# Reshaping a minibinder against TusD, swap by swap

The site on TusD, a subunit of the bacterial TusBCD sulfur relay complex, posed a problem of mixed chemistry. Valine, leucine and proline offered oily surface to cover, but they lay among serines, charged side chains and backbone groups that are costly to take out of water without a polar partner. A 64-residue helical minibinder had to accommodate both kinds of surface.

Target sequence: MKILVHLTHGPSAPTQADRAFLIAKTAIEEGHQVSMFLAGAAVELMRDENLNQTLGIGETAITLRDSVNSIIEGGGKIVLSKVSCGARGIEEAELEGKKVELGMPNALVKMTVENDRVITYG

Starting binder: MTKEEQIRLAARYTTRNILEWASVKGESPEALQREFIGSFEDPTLKRIAAEVFTVVLAEWRRHH

A model of the two together, with the target as the first chain:
């Protein structure tokens, strides 16, 4: 199954952001083809200060970076809204090495239409 | 999923992103319509995009 996880919760809503990455990771482990689209405040999650934090209500000290890496290594795709990044001063240089993509609103329309299911956090 | 359902989902998820785009450019959402629709090559996606933008404009007008 092709699944899109759409996330607009940022660092101020860490529980909801954590659930989005957990669902994406779990879906990959179950053999689904998974993409994420981060928009609004959610793009700030890709800053190093947030990637280095533990968002979850878990028993493990798993950072957001660990979750992102697991998703990418599992064949998942993460797209950040280029518009939202620009609005928040997140430049492409800041995203180097994080293996995420930038997308305009047309990418979100395309991804919404092309996936079998869309799960939204935000 | 029906075409109408696809349009409804796409409009729901893209409205805030398009309105943010207009704000960043310092333009009204109407000024972005042609560029948005023109960014798709597939005629079916172009039709969906046009209908999505109709929903976006309706939402924007409710606040103005």

Binder helix 1 supplied most of the starting interface, helped by helix 2, the following loop and helix 3. All structures and outcomes here were computed rather than measured, so each statement about binding is a prediction from a modelled interface. Each variant was compared with the parent sequence, meaning the best design up to that point, and every swap was made in the binder.

## N17S

For the N17S variant, predicted binding deteriorated. In helix 1, N17 had hydrogen-bonded to target S81 and rested against target P105. Serine kept only the proline contact, probably because it was too short to reach S81, and binder E20 also lost touch with target A87.

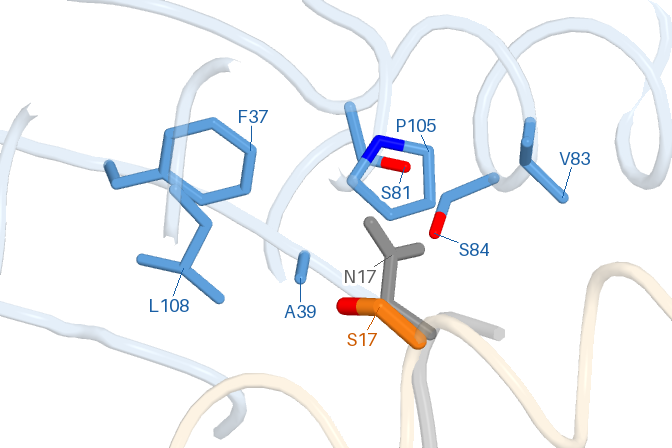
N17S, with the old side chain in gray, the new one in orange, and target residues including S81 and P105 in blue. Here and below, any dashes link polar atoms that lie close in one sampled model; the text goes by what most predictions agree on, which may be fewer bonds.

## L9Q and T14K

Versus the parent sequence, this variant was predicted to be a far weaker binder. In helix 1, L9 had only grazed target T112, while T14 had sat against target L108 and V109. The variant could not be placed reliably on the target. A charged lysine beside those hydrocarbon side chains was a plausible cause, though neither swap was tested alone.

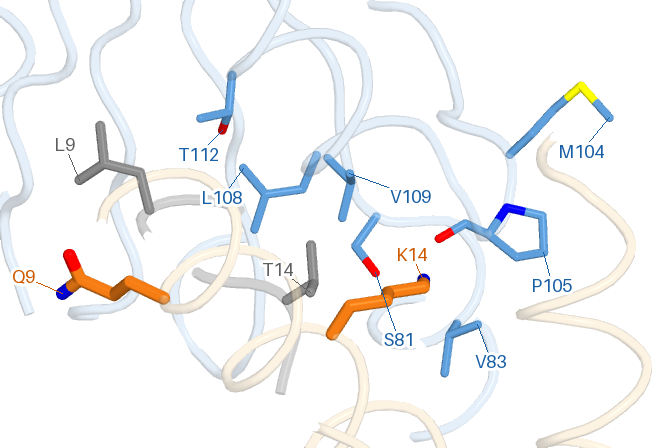
T14K and L9Q, shown with target residues including L108, V109 and T112.

## T14M and E20L

This variant looked like a much worse binder in the prediction, which found no trustworthy bound arrangement. Methionine added length where T14 had met target L108 and V109. Further along helix 1, leucine removed the carboxylate through which E20 had hydrogen-bonded to target S84 and formed a salt bridge with target R88. Either change could have been responsible.

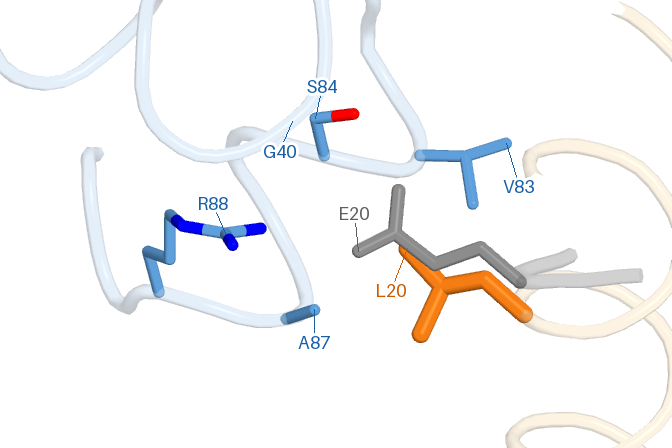
E20L near target V83, S84, A87 and R88.

## N17Q and S39Y

With N17Q and S39Y, modelled binding weakened. Glutamine preserved the hydrogen bond to target S81 and additionally reached target A39. On helix 2, tyrosine lay against target M104 and N106 but gave up serine's hydrogen bond to N106. Binder T14 also traded target L108 for P105. The added surface may not have repaid the lost polar pairing.

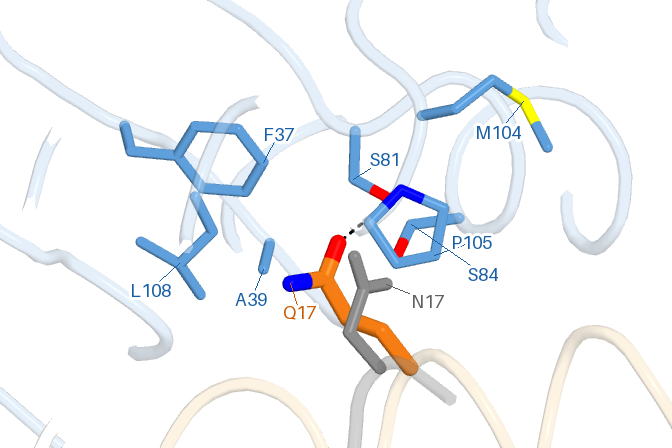
N17Q among target A39, S81 and P105.

## R16S and N17H

Versus the parent sequence, this variant was predicted to bind about equally well, and it was not kept. Position 16 made no lasting target contact with either side chain. Histidine at 17 replaced the hydrogen bond to target S81 with one to target H6, and touched target A39, P105 and L108. One polar partner may have compensated for another, amid several packing changes elsewhere.

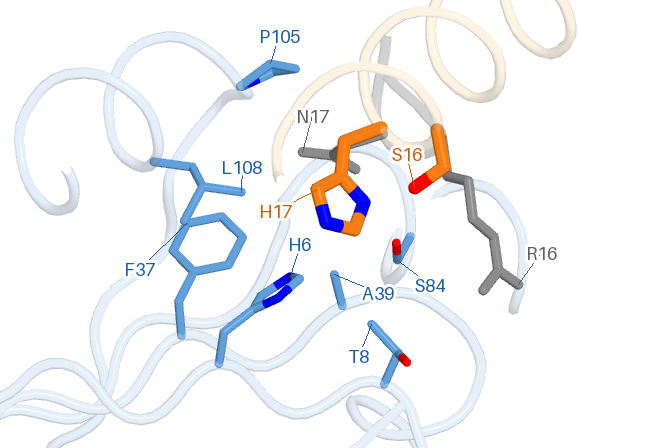
N17H and R16S, with target residues including H6, A39, P105 and L108.

## T14R

The T14R variant looked far worse than the parent sequence in predicted binding. Arginine left target L108 and V109, met target V83 and P105, and hydrogen-bonded to target S81 and the P105 backbone. The binder shifted, and its Y13 lost packing against target T112 and V118 and a hydrogen bond to target T120. Despite its new bonds, the long, charged side chain apparently fitted poorly.

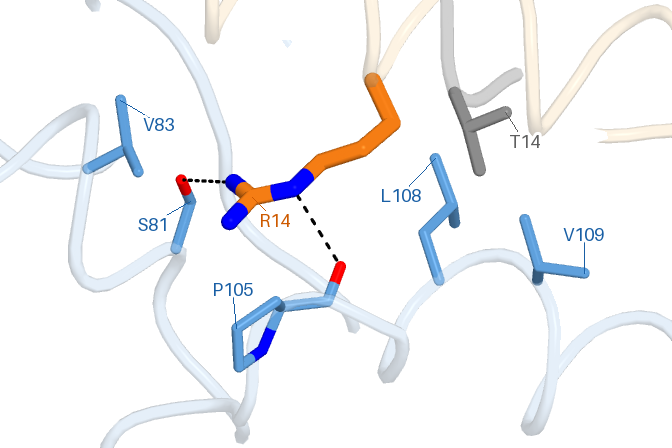
T14R among target S81, V83, P105, L108 and V109.

## V24Y

For V24Y, computed binding declined. This helix 1 valine had touched target A87, and tyrosine covered both A87 and neighbouring G86. Meanwhile, binder T14 moved from target L108 to P105. These small contact changes did not clearly explain the decline.

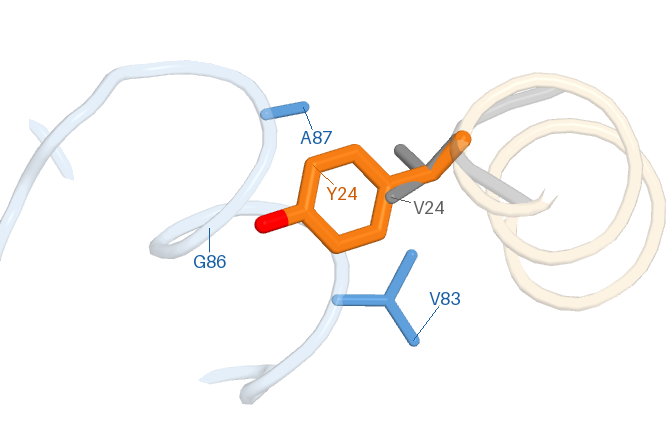
V24Y beside target V83, G86 and A87.

## Q6F

Against the parent sequence, Q6F was predicted to be by far the weaker binder. Early in helix 1, Q6 had leaned on target V113. Phenylalanine might seem a natural partner for valine, but no dependable complex emerged. The rigid ring may have been harder to accommodate than flexible glutamine.

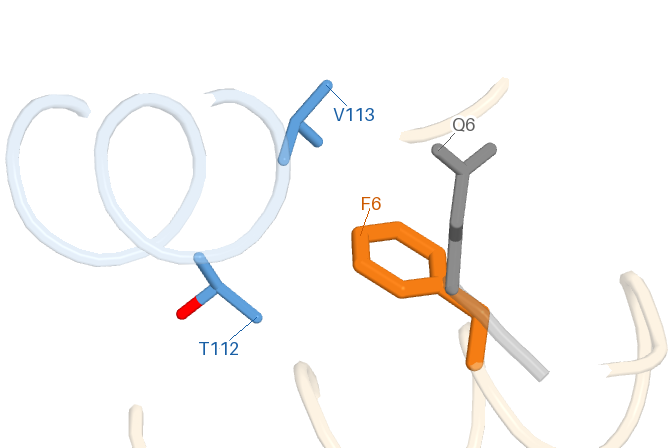
Q6F near target T112 and V113.

## L45K

L45K looked like a much poorer binder in the model. The helix 3 leucine had only brushed target K110 and V113. Lysine formed a salt bridge with target E114, while binder Y13 lost contact with target L108. Exposed salt bridges often contribute little, and this one perhaps failed to offset losing a nonpolar side chain and adding positive charge near target K110.

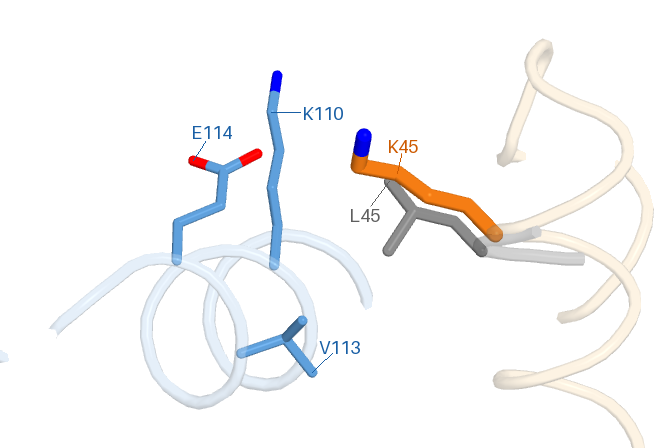
L45K with target K110, V113 and E114.

## W21V

For W21V, predicted binding improved greatly, and the variant became the parent sequence. The helix 1 tryptophan had covered target V83, M104 and P105, whereas valine met target V83 and A87.

Removing that bulk seemingly let the binder settle differently. In the shifted complex, binder K3 hydrogen-bonded to the backbone of target T112 and N115, and binder I7 reached target V113. Binder Y13 drew away from target L108, T112 and V118. The same K3 and I7 contacts had appeared with T14R, so they were not sufficient on their own.

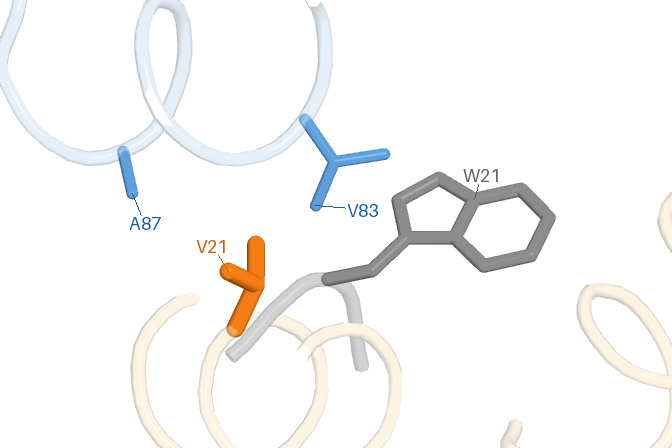
W21V beside target V83 and A87, with the old binder laid onto the new pose.

## Y13G and F40L

Versus the new parent sequence, this variant was expected to bind far more weakly. Glycine removed the helix 1 ring that had rested on target H6, and it also tends to destabilize helices. In the loop, F40 had touched target N106 and V109, while leucine retained only V109. Both swaps reduced packing, and their effects could not be separated.

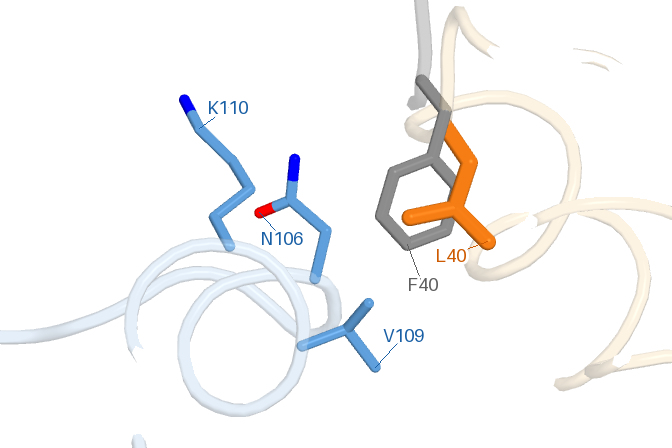
F40L near target N106, V109 and K110.

## A11I and Y13Q

The A11I and Y13Q variant looked like a far worse binder by prediction. In helix 1, isoleucine firmed up alanine's marginal contact with target V109, and glutamine both touched and hydrogen-bonded to target H6. Binder L45, however, lost target V113. Crowding at position 11 or loss of the aromatic ring at 13 may have outweighed the gains.

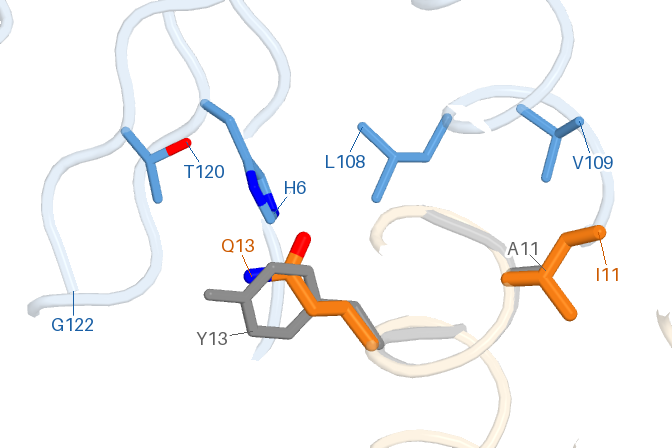
Y13Q and A11I, with target residues including H6, V109 and T120.

## Q6E and T14S

With Q6E and T14S, modelled binding improved, and both swaps joined W21V in the parent sequence. Q6 had by then only skimmed target T112 and V118. Glutamate lay against V118, a strand residue, and hydrogen-bonded to its backbone, a role that suits a carboxylate.

Serine at 14 stayed in faint contact with target P105 and L108 and also grazed target V109. Binder Y13 gained target T8 and binder I18 gained target P105, while binder V21 lost target A87. The backbone bond offered a plausible explanation, but the smaller serine could also have helped.

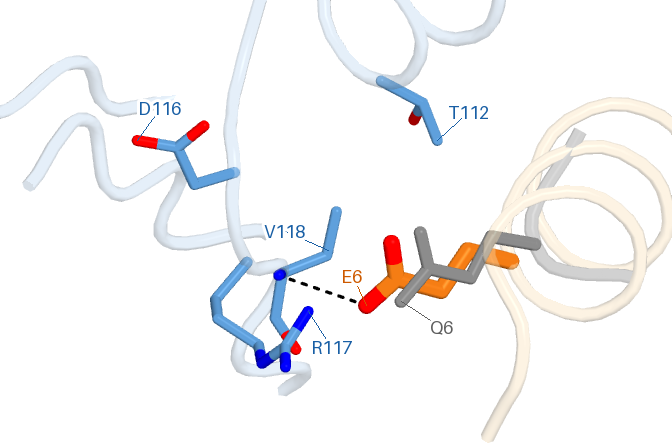
Q6E alongside target T112, D116, R117 and V118.

## K3Y and E6Y

Compared with the updated parent sequence, this variant was predicted to be much the weaker binder. Tyrosine at 3 exchanged lysine's bonds to the target T112 and N115 backbone for packing and a backbone bond at target V113. Tyrosine at 6 still touched target V118 but lost the hydrogen bond. Flexible, charged side chains seemed better matched to this stretch of backbone.

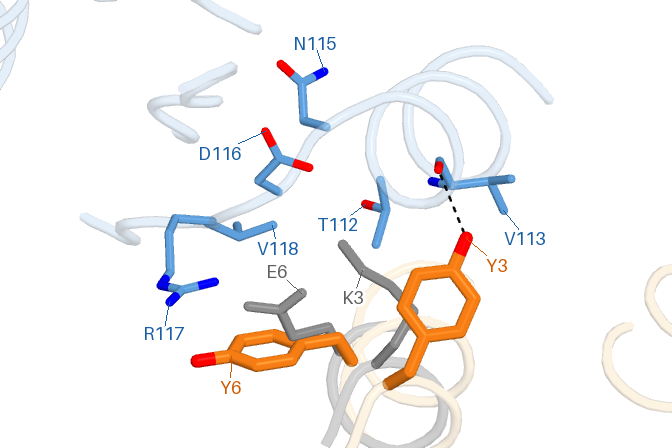
K3Y and E6Y, with target residues including T112, V113, N115 and V118.

## S23D

In the prediction, S23D looked like neither a better nor a worse binder, and it was not carried forward. Neither side chain at this helix 1 position held a target contact, which probably explained why the charge was tolerated. Binder V21 regained target A87 without evident benefit.

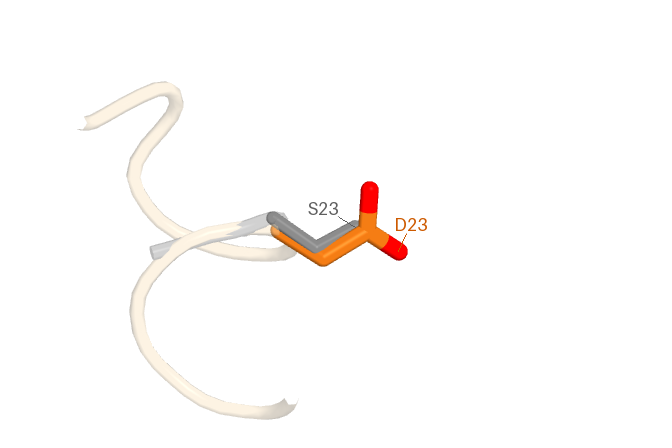
S23D, with no target residue close enough to be drawn.

## V21I and F36V

For V21I with F36V, computed binding deteriorated sharply. Isoleucine kept target V83 and added target A87. On helix 2, replacing F36 with valine removed packing against target P105 and left only a glancing contact with target N106. Binder S39 lost its backbone hydrogen bond to N106, although binder S14 gained a bond to the P105 backbone. A loosened helix 2 was a reasonable inference, but extra bulk at 21 could also have contributed.

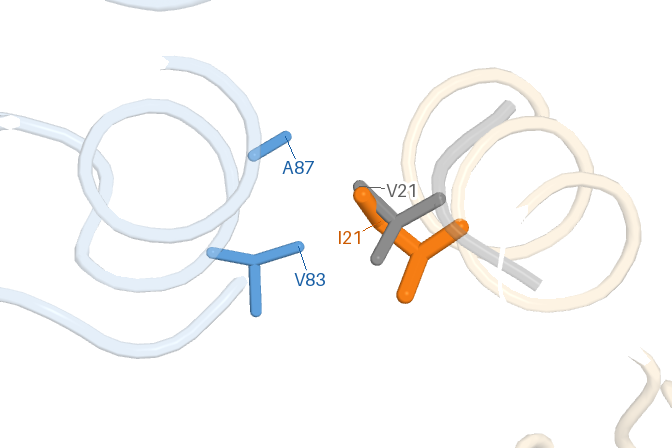
V21I next to target V83 and A87.

## T15I and T54V

Versus the parent sequence, this variant was predicted to be about as good a binder, and neither swap was retained. Position 15 in helix 1 and position 54 in helix 3 had no persistent target contacts before or after. Making them more hydrophobic did little at the interface, apart from binder V21 again meeting target A87.

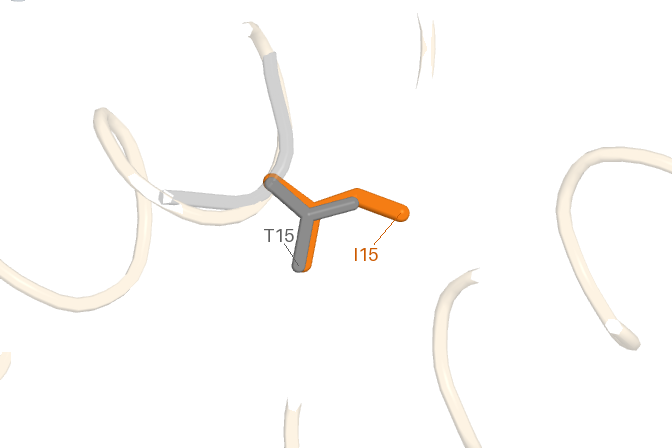
T15I, with no target residue within drawing distance.

## V55P

The V55P variant looked like a worse binder in the model and was set aside. Neither residue engaged the target. Proline lacks the backbone hydrogen that a helix uses for bonding, so it may have distorted helix 3. At the interface, binder F40 lost target K110, while binder Y13 gained a hydrogen bond to the target G122 backbone.

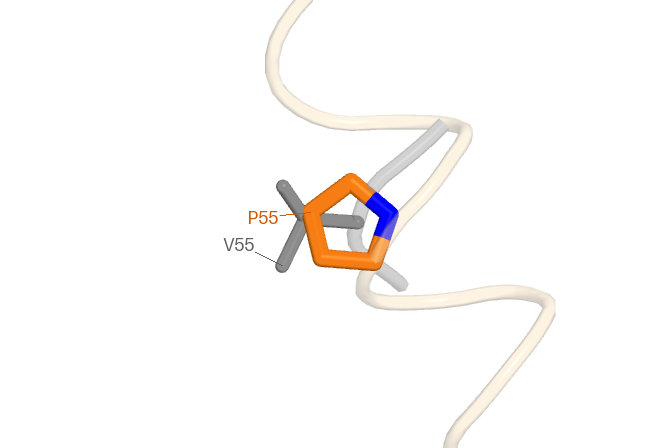
V55P, with no target residue near enough to appear.

## Q6E, T14S and W21V together

The best design overall carried Q6E, T14S and W21V. It was predicted to bind far better than the starting binder, and its interface was modelled with confidence.

Final binder: MTKEEEIRLAARYSTRNILEVASVKGESPEALQREFIGSFEDPTLKRIAAEVFTVVLAEWRRHH

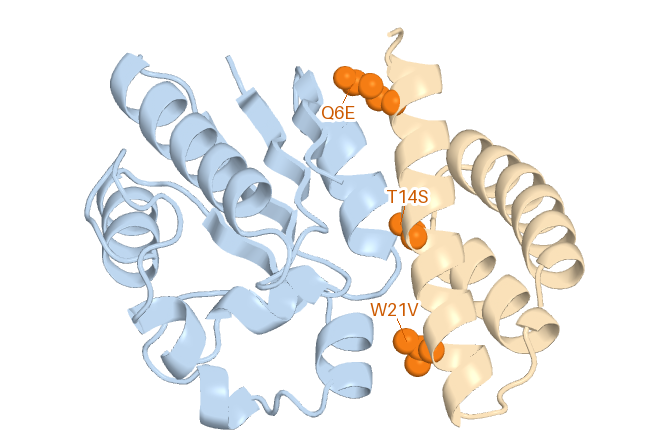
The whole final complex, with the target in pale blue, the binder in pale orange, and side chains that differ from the start as orange spheres.

## What the predictions favored against TusD

The predictions favored a binder whose helix 1 combined polar anchors with compact packing. At one end, K3 and E6 bonded to the target backbone at T112, N115 and V118. Further along, N17 bonded to target S81 and S84, and acidic E20 paired with target R88. Nonpolar binder residues I7, A10, I18 and V21 covered the target's oily surface, while aromatic Y13 lay on target H6, T8 and T120. The clearest single lesson was the preference for valine over tryptophan at 21, and small serine or threonine appeared to suit position 14.

Beyond helix 1, the favored design kept aromatic F36 on target P105, aromatic F40 on target N106, V109 and K110, hydrogen-bonding S39 at target N106, and nonpolar L45 against target V113.

Single swaps argued against phenylalanine at binder position 6, arginine at 14, serine at 17, tyrosine at 24, lysine at 45 and proline at 55. Paired swaps suggested, less certainly, avoiding other long side chains at 14 and preserving the rings at 13, 36 and 40. An added hydrogen bond or salt bridge often came with weaker predicted binding, so each had to be weighed against the contacts it displaced.